Fitting an antibody Fv to a charged helical face of a Pseudomonas DUF3144 protein

This site on a Pseudomonas DUF3144 domain-containing protein posed a mixed chemical problem. Its helices displayed phenylalanines and aliphatic side chains right beside carboxylates and arginines, so a binder covering the greasy surface also had to accommodate charges that are costly to take out of water. All structures and outcomes here come from computed predictions, with no affinity ever measured.

Target sequence: MDDDKSTPTFITPEQKAFLIEPMSRIEVVQLVQPLRSAILSIFHGAMTSLTMLALTSESPDMKDKARKSFEELRDVFAEIDQFDERLGKLLAGDPEWALDKDDTTHE

Starting Fv: VH: QVQLQQPGAELVQPGTSVRLSCKASGYVFTGYSMHWVKQRPGQGLEWIGEINPGDGETNYNEKFKTKATLTVDKSSSTAYMQLSSLTSEDSAVYYCTRGGLSGSYLRYWGQGTLVTVSA VL: DIQMTQSPASLSASVGETVTITCRASGNDLVFVAWYQQKQGKSPQLLVYNTLYLADGVPSRFSGSESGTQYSLKINSLQPEDFGSYYCQHATFLPYTFGSGTKLELK

Here is the predicted structure of the unmutated complex.
Amino acid sequence: MDDDKSTPTFITPEQKAFLIEPMSRIEVVQLVQPLRSAILSIFHGAMTSLTMLALTSESPDMKDKARKSFEELRDVFAEIDQFDERLGKLLAGDPEWALDKDDTTHE
Amino acid sequence: QVQLQQPGAELVQPGTSVRLSCKASGYVFTGYSMHWVKQRPGQGLEWIGEINPGDGETNYNEKFKTKATLTVDKSSSTAYMQLSSLTSEDSAVYYCTRGGLSGSYLRYWGQGTLVTVSA
Amino acid sequence: DIQMTQSPASLSASVGETVTITCRASGNDLVFVAWYQQKQGKSPQLLVYNTLYLADGVPSRFSGSESGTQYSLKINSLQPEDFGSYYCQHATFLPYTFGSGTKLELK
Repeated sequence: MDDDKSTPTFITPEQKAFLIEPMSRIEVVQLVQPLRSAILSIFHGAMTSLTMLALTSESPDMKDKARKSFEELRDVFAEIDQFDERLGKLLAGDPEWALDKDDTTHE
Repeated sequence: QVQLQQPGAELVQPGTSVRLSCKASGYVFTGYSMHWVKQRPGQGLEWIGEINPGDGETNYNEKFKTKATLTVDKSSSTAYMQLSSLTSEDSAVYYCTRGGLSGSYLRYWGQGTLVTVSA
Repeated sequence: DIQMTQSPASLSASVGETVTITCRASGNDLVFVAWYQQKQGKSPQLLVYNTLYLADGVPSRFSGSESGTQYSLKINSLQPEDFGSYYCQHATFLPYTFGSGTKLELK
């Protein structure tokens, strides 16, 4: 990609004004809710499938792989949950979403 | 700043119904399921059920399926549980509690409403 | 339905001791477990979610672990504020059942 050719990309004053406008919390909520629902559907489907495989397969190797995959999903889900709680605080206007204990003690 | 506000006590007569309220604040109400939990005096916790405030869908513990009815009022960010045909077995503290992303583990708890069923 | 068999029902210990509370999930299920602390006259508080992860603000002397269908909450070096009741909960598939509880008392 030739980045110099894209540098003089002209945007109209109207386009620029639109791009720098902040989004409202309601707009962010409307965008994020479908993503949260999709994530939950994917995890539910995966957990159901892995549980069924672990319970019904006659292959010890397949049962073991299903359990390992389930454990990996547990860890990923914990990280996503932590992110979701932080995002929820941000959307509710709770300053703790960005809170660092050291930052608060410098006052 | 998540808060779940419940009335402290309800005194009711056997055979009647009661509707318990749980007013939520400090988070996007429709983004998290609301759960209800029963605890009789000196006893353990029992999961009653959950409601998704976004679409009103409910899931109940089979033990409570004919006893409890969960609803929400999105405009007031309030969850409700109606208990019907009250008996002394229904005397307990009832908590509302908000789930996390999965809705399954209960991160924030109300202070509970003590329901006393007496003649 | 997955049943959570919690033990012991009561436990006496001194400040500074290390204790372990266990729950056993029924069947051959892949599950996430949550742990709650309830002090006398108070609401429960989440300690551990997704089996292994501490909720915000929970001291590092608490830890969760798993082995097969057995799940444990360990409290290293008990403090006076740790006495109370503890509950495990199955948190993967409906219904989300609780263990019967463990009352941790000062010896």

Binder residues are marked HC (heavy chain) or LC (light chain), and unmarked residues belong to the target. Numbering is sequential along each chain. At the start, the heavy chain met R36 and the acidic group of D81, D84 and E85, while the light chain covered M47, F70, R74 and A78. In each round, a script made substitutions in the incumbent, the best design so far, which was replaced only when outscored.

Round 1 tried LC L30→M/LC F93→L. The leucine had rested against A54, R67 and F70, and the phenylalanine against M47 and T51. Predicted binding was reduced. LC M30 traded A54 for L50, while LC L93 found no steady partner. Lost nonpolar packing was a plausible cause, though either substitution could have been responsible.

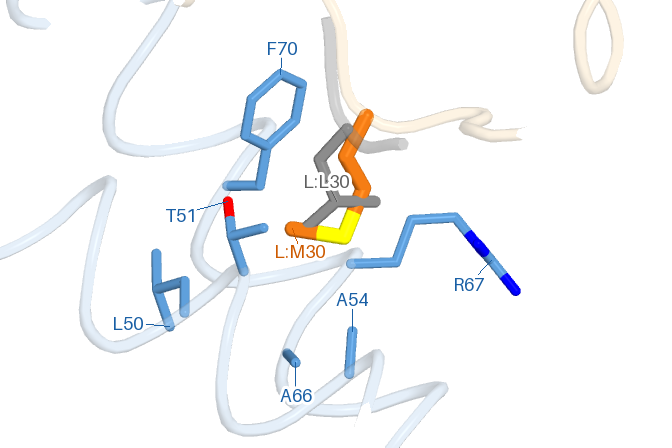
LC L30→M near L50, A54, R67 and F70, with the old side chain gray, the new one orange and target residues blue. Only one of the repeated predictions is pictured each time, with dashes for its possible hydrogen bonds; a bond that most other predictions lack is treated as absent in the text.

Round 2 made HC G100→N/HC L101→Y in CDR-H3. The glycine had grazed D81 and E85. The leucine had contacted R36, L40, F77 and D84, with a backbone hydrogen bond to D81. Predicted binding was essentially unchanged, and the incumbent stayed. HC N100 hydrogen-bonded to D81, and HC Y101 reached I39, I80 and the R36 backbone, but HC R107 lost its salt bridge to D81. Gains and losses may have cancelled.

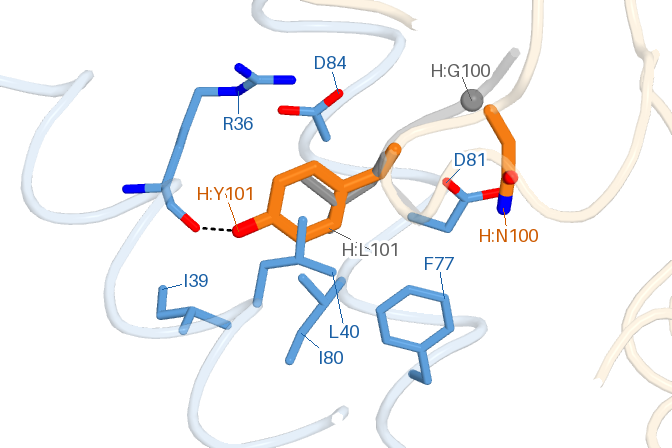
HC G100→N/HC L101→Y beside R36, I39, I80 and D81.

Round 3 paired the same HC L101→Y with LC N50→Y in CDR-L2, where the asparagine had touched A78 and hydrogen-bonded to the R74 backbone. The pair was predicted to stabilize the complex, and both tyrosines were carried forward. HC Y101 again bonded to the R36 backbone, while LC Y50 lay across R74, F77, A78 and D81. Given round 2, the broad new light-chain contact seemed the likelier contributor, although it was not tested alone.

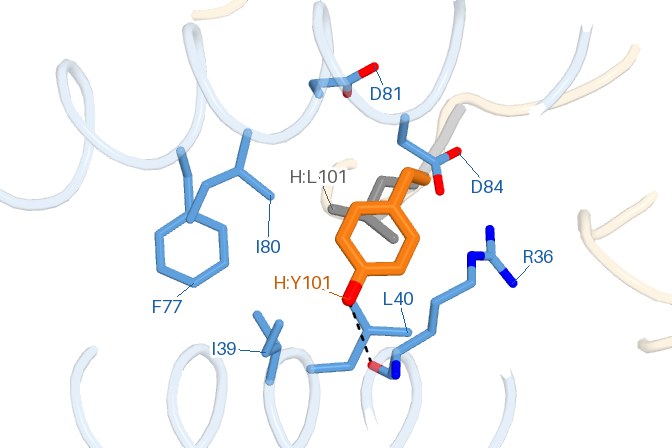
HC L101→Y among R36, I39, L40, I80 and D84.

Round 4 tested LC Y50→N/LC D56→N. The tyrosine had spanned R74, F77, A78 and D81, while the aspartate had no steady contact in this incumbent. The variant was inferior by the score. LC N50 kept only R74, and LC N56 just brushed E85 and K89, which suggested that the ring's coverage mattered.

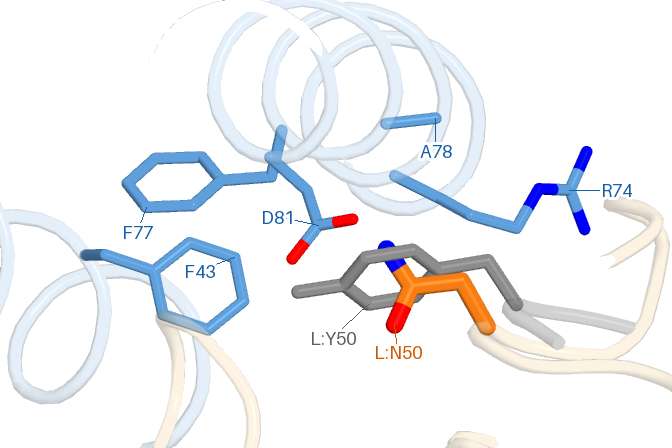
LC Y50→N facing R74, F77, A78 and D81.

Round 5 replaced both tyrosines through HC Y101→I/LC Y50→T. The first had touched R36, I39, L40, I80, D81 and D84, and the second the stretch from R74 to D81. This was predicted to be harmful. HC I101 gained F77 but lost I39, L40, I80 and the bond to R36, and LC T50 only skimmed R74 and A78. The shorter, beta-branched side chains probably lacked reach.

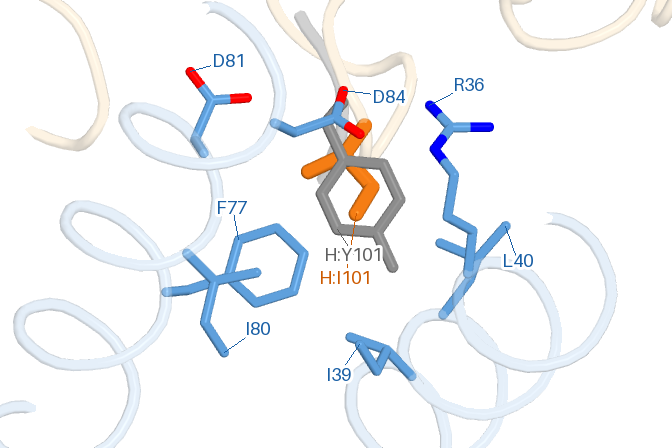
HC Y101→I with R36, L40, F77 and D84.

Round 6 introduced LC G27→M/LC T51→W. The glycine had made glancing contact with L55, and the threonine had no regular partner. Predicted binding was reduced. LC M27 engaged nothing steadily, and LC W51 settled against E71 and R74. Meanwhile LC L52 lost R74, and LC E66 shifted its salt bridge from R74 to R67, so the indole may have displaced useful neighbors.

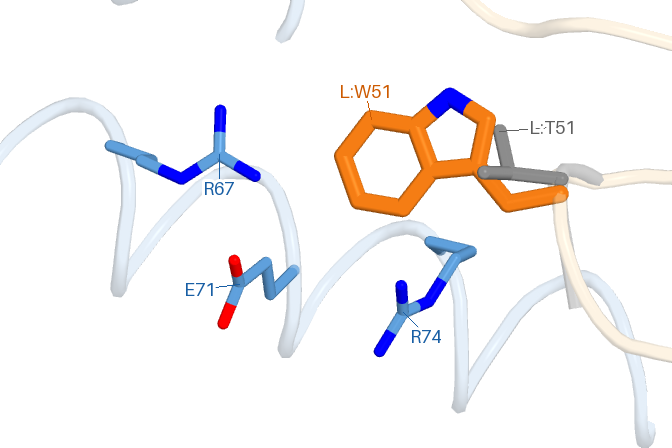
LC T51→W near R67, E71 and R74.

Round 7 combined HC Y32→V/LC T51→P. The tyrosine had leaned on D84 and hydrogen-bonded to it, while the threonine had no lasting contact. The pair was predicted to destabilize the complex severely. No reliable pose emerged, leaving no contacts to interpret. Valine cannot supply that hydrogen bond and proline could have distorted CDR-L2, but both explanations were conjecture.

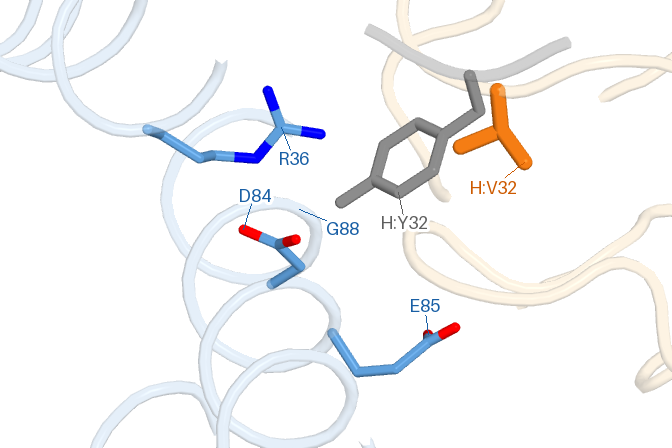
HC Y32→V alongside R36, D84 and E85.

Round 8 tried LC N28→D/LC Y50→F. The asparagine had lightly touched T51, and the tyrosine had covered R74, F77, A78 and D81. The change was predicted to be harmless, but it was not kept. LC F50 retained R74, F77 and A78 and exchanged D81 for F43, while LC D28 grazed L55. The ring apparently mattered more than its hydroxyl.

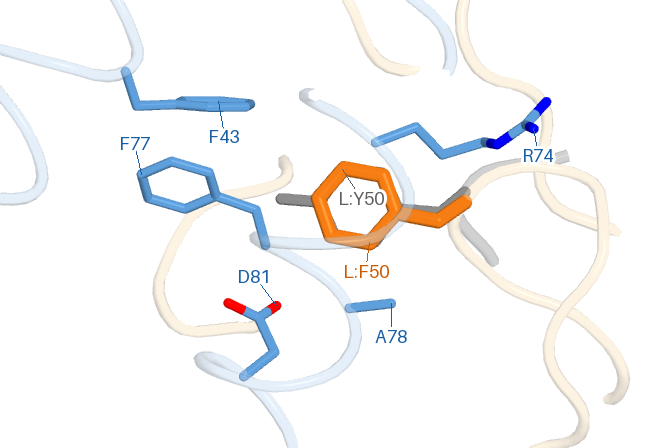
LC Y50→F against F43, R74, F77 and A78.

Round 9 made HC G100→R/HC S102→W. The glycine had scarcely reached D81, and the serine had rested on F43. The result was far inferior by the score. Yet HC R100 formed salt bridges with D81, D84 and E85, and HC W102 contacted L40 and F43. HC Y101 did lose I39 and its bond to R36, but the contacts alone did not explain so large a drop. Crowding or the cost of burying charge may have contributed.

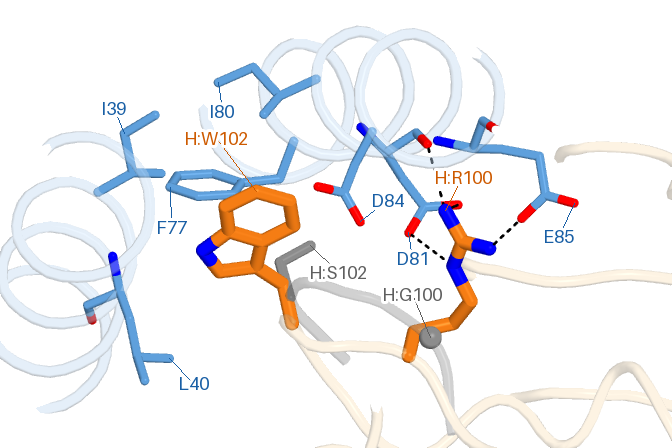
HC G100→R/HC S102→W near L40, D81, D84 and E85.

Round 10 tested LC Y50→R/LC T51→S, replacing the ring over R74, F77, A78 and D81 along with its unengaged neighbor. It was predicted to destabilize the complex. LC R50 kept much of the packing and formed a salt bridge with D81, LC S51 remained unengaged, and LC F93 lost M47. A flexible cation beside R74 was perhaps a poor substitute for a rigid ring.

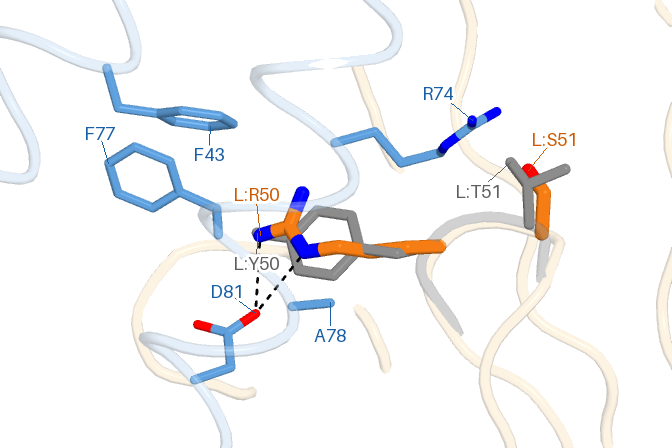
LC Y50→R/LC T51→S beside R74, F77, A78 and D81.

Round 11 brought in HC R98→H/LC L30→H. The arginine had formed a salt bridge with E85, and the leucine had sat against A54, R67 and F70. Predicted binding was reduced. HC H98 had no steady contact, while LC H30 kept F70 and hydrogen-bonded to E71. Histidine was probably too short and weakly charged for the first job, too polar for the second, or both.

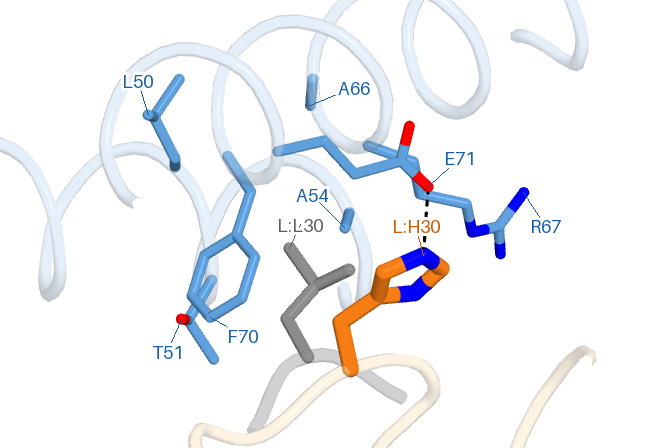
LC L30→H among A54, R67, F70 and E71.

Round 12 tried HC Y101→L/LC V31→I. The tyrosine had bonded to the R36 backbone and packed around I39, L40 and I80, and the valine had brushed F70. Predicted binding was about unchanged, so the incumbent remained. HC L101 contacted L40, F77, I80, D81 and D84 and regained its backbone bond to D81, while LC I31 stayed marginal. This strengthened the inference that LC Y50 had supplied most of round 3's gain.

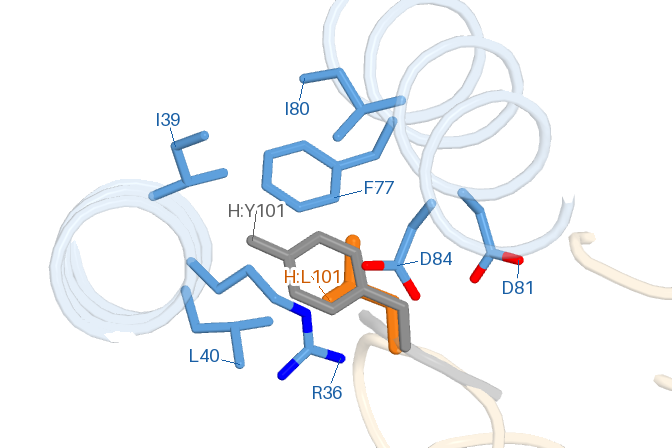
HC Y101→L with R36, L40, F77, I80 and D81.

Round 13 made HC Y101→F/HC S102→V, removing the tyrosine bonded to R36 and the serine touching F43. The pair was level by the score and was not adopted. HC F101 preserved most of the packing without the hydrogen bond, and HC V102 added F77. That bond looked dispensable, unless the valine had compensated for it.

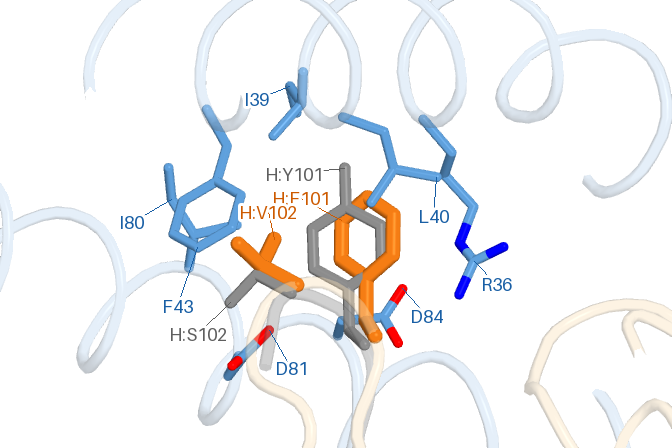
HC Y101→F/HC S102→V near R36, I39, L40 and F43.

Round 14 tested HC S102→L/HC R107→N. The serine had touched only F43, while the arginine had paired with D81 and lain against E85. Predicted binding was improved, and this became the incumbent. HC L102 nestled among I39, L40, F43, F77 and I80, and the backbones of HC L102 and HC G103 hydrogen-bonded to D81. HC N107 merely grazed E85. Leucine likely filled a hydrophobic patch while the backbone took over satisfying D81, though the two substitutions were never separated.

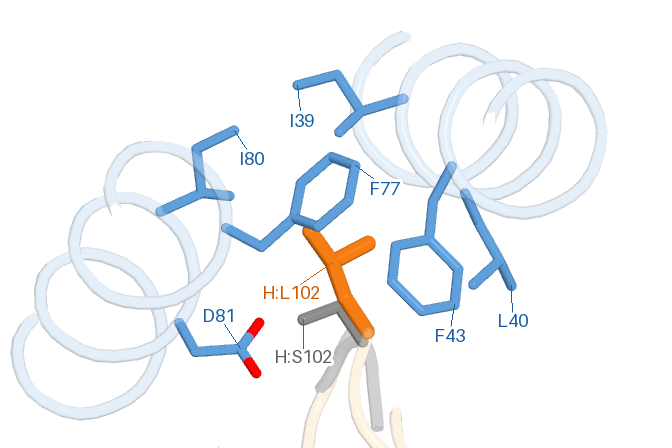
HC S102→L among I39, L40, F43, F77, I80 and D81.

Round 15 introduced HC Y101→H/LC Y50→E. The heavy-chain ring had contacted R36, I39, I80 and D84. The light-chain ring had covered R74, F77 and A78 and by now also hydrogen-bonded to D81. The pair was predicted to be very harmful, and the Fv could not be placed with confidence. A carboxylate next to D81, together with lost nonpolar surface, was a possible cause.

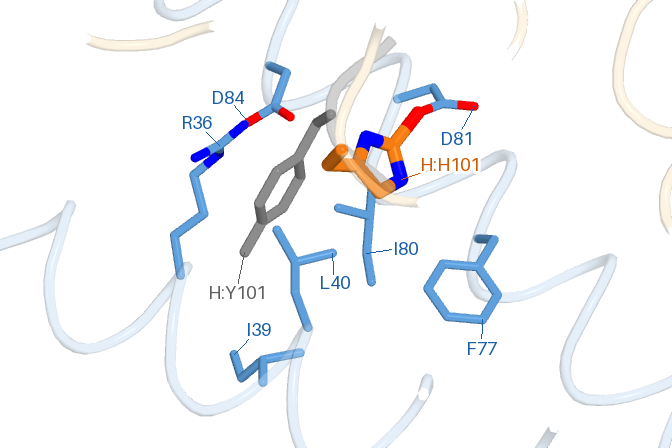
HC Y101→H beside R36, I39, I80 and D84.

Round 16 made LC D29→N/LC L30→G in CDR-L1. The aspartate's backbone had bonded to R67, and the leucine had contacted L50, A54, R67 and F70. Predicted binding was sharply reduced. The Fv adopted a different pose, with LC N29 unengaged and LC G30 just reaching M52. Glycine may have both removed an anchor and loosened the loop.

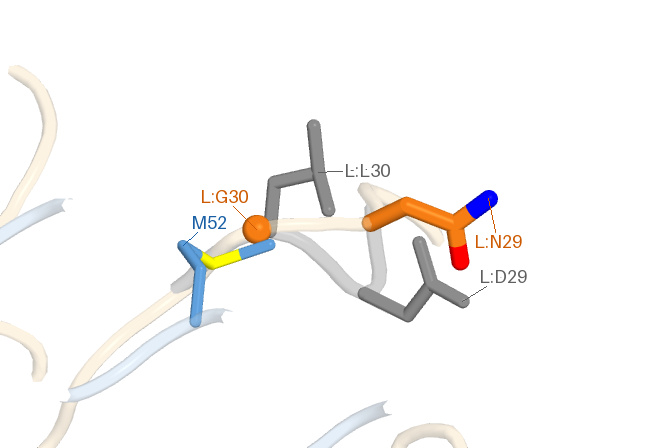
LC D29→N/LC L30→G near M52, with the old binder laid onto the new pose.

Round 17 tried LC F32→Y/LC F93→I. The first ring had touched F43, M47, F70, R74 and F77, and the second T51. The substitutions were predicted to be harmless but did not displace the incumbent. LC Y32 lost F43 and hydrogen-bonded to the F70 and R74 backbones, while LC I93 kept T51. Largely conserved packing probably explained the tie.

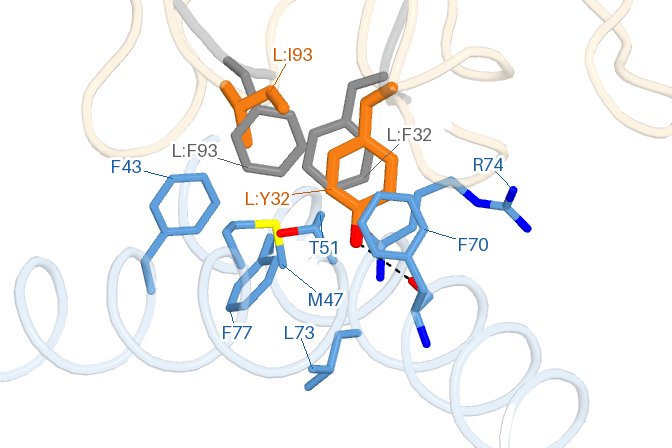
LC F32→Y/LC F93→I with M47, T51, F70, R74 and F77.

The best design overall came from round 14. It carried HC L101→Y/HC S102→L/HC R107→N/LC N50→Y and was far superior to the start by the score, with a confidently predicted interface.

Final Fv: VH: QVQLQQPGAELVQPGTSVRLSCKASGYVFTGYSMHWVKQRPGQGLEWIGEINPGDGETNYNEKFKTKATLTVDKSSSTAYMQLSSLTSEDSAVYYCTRGGYLGSYLNYWGQGTLVTVSA VL: DIQMTQSPASLSASVGETVTITCRASGNDLVFVAWYQQKQGKSPQLLVYYTLYLADGVPSRFSGSESGTQYSLKINSLQPEDFGSYYCQHATFLPYTFGSGTKLELK

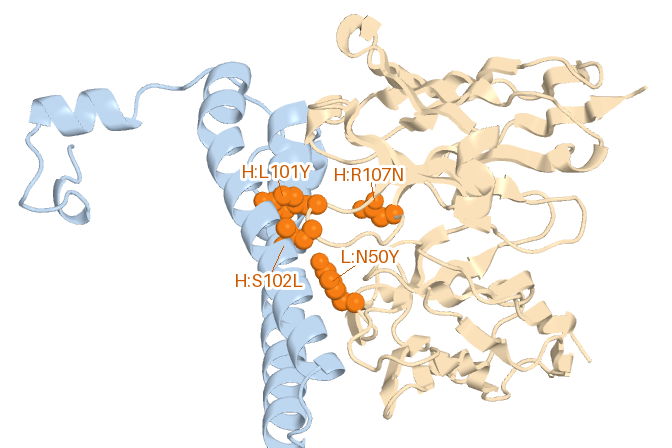
The whole final complex, with the target pale blue, the binder pale orange and side chains that differ from the start as orange spheres.

The predictions favored well-fitted nonpolar side chains around F43, F70 and F77, although paired substitutions left each positional preference an inference. LC 50 did best with an aromatic ring, either tyrosine or phenylalanine. HC 102 did best with leucine, accompanied by HC N107, whereas the valine variant only tied and the tryptophan variant fell far behind. HC 101 accepted leucine, phenylalanine or tyrosine, LC 32 phenylalanine or tyrosine, and LC 93 phenylalanine or isoleucine. Every variant that replaced LC L30 scored lower.

Around that core, the favored design gave the target's acids polar partners: HC Y32 for D84, HC R98 and HC Y108 for E85, and HC Y105, LC Y50 and the CDR-H3 backbone for D81. The predictions argued against small or charged residues at LC 50, tryptophan or proline at LC 51, bulk at HC 100 and HC 102 together, and giving up HC Y32 or HC R98. Designs that added arginines against the acids scored lower despite their new salt bridges, so the models favored snug packing with neutral hydrogen bonds over extra charge.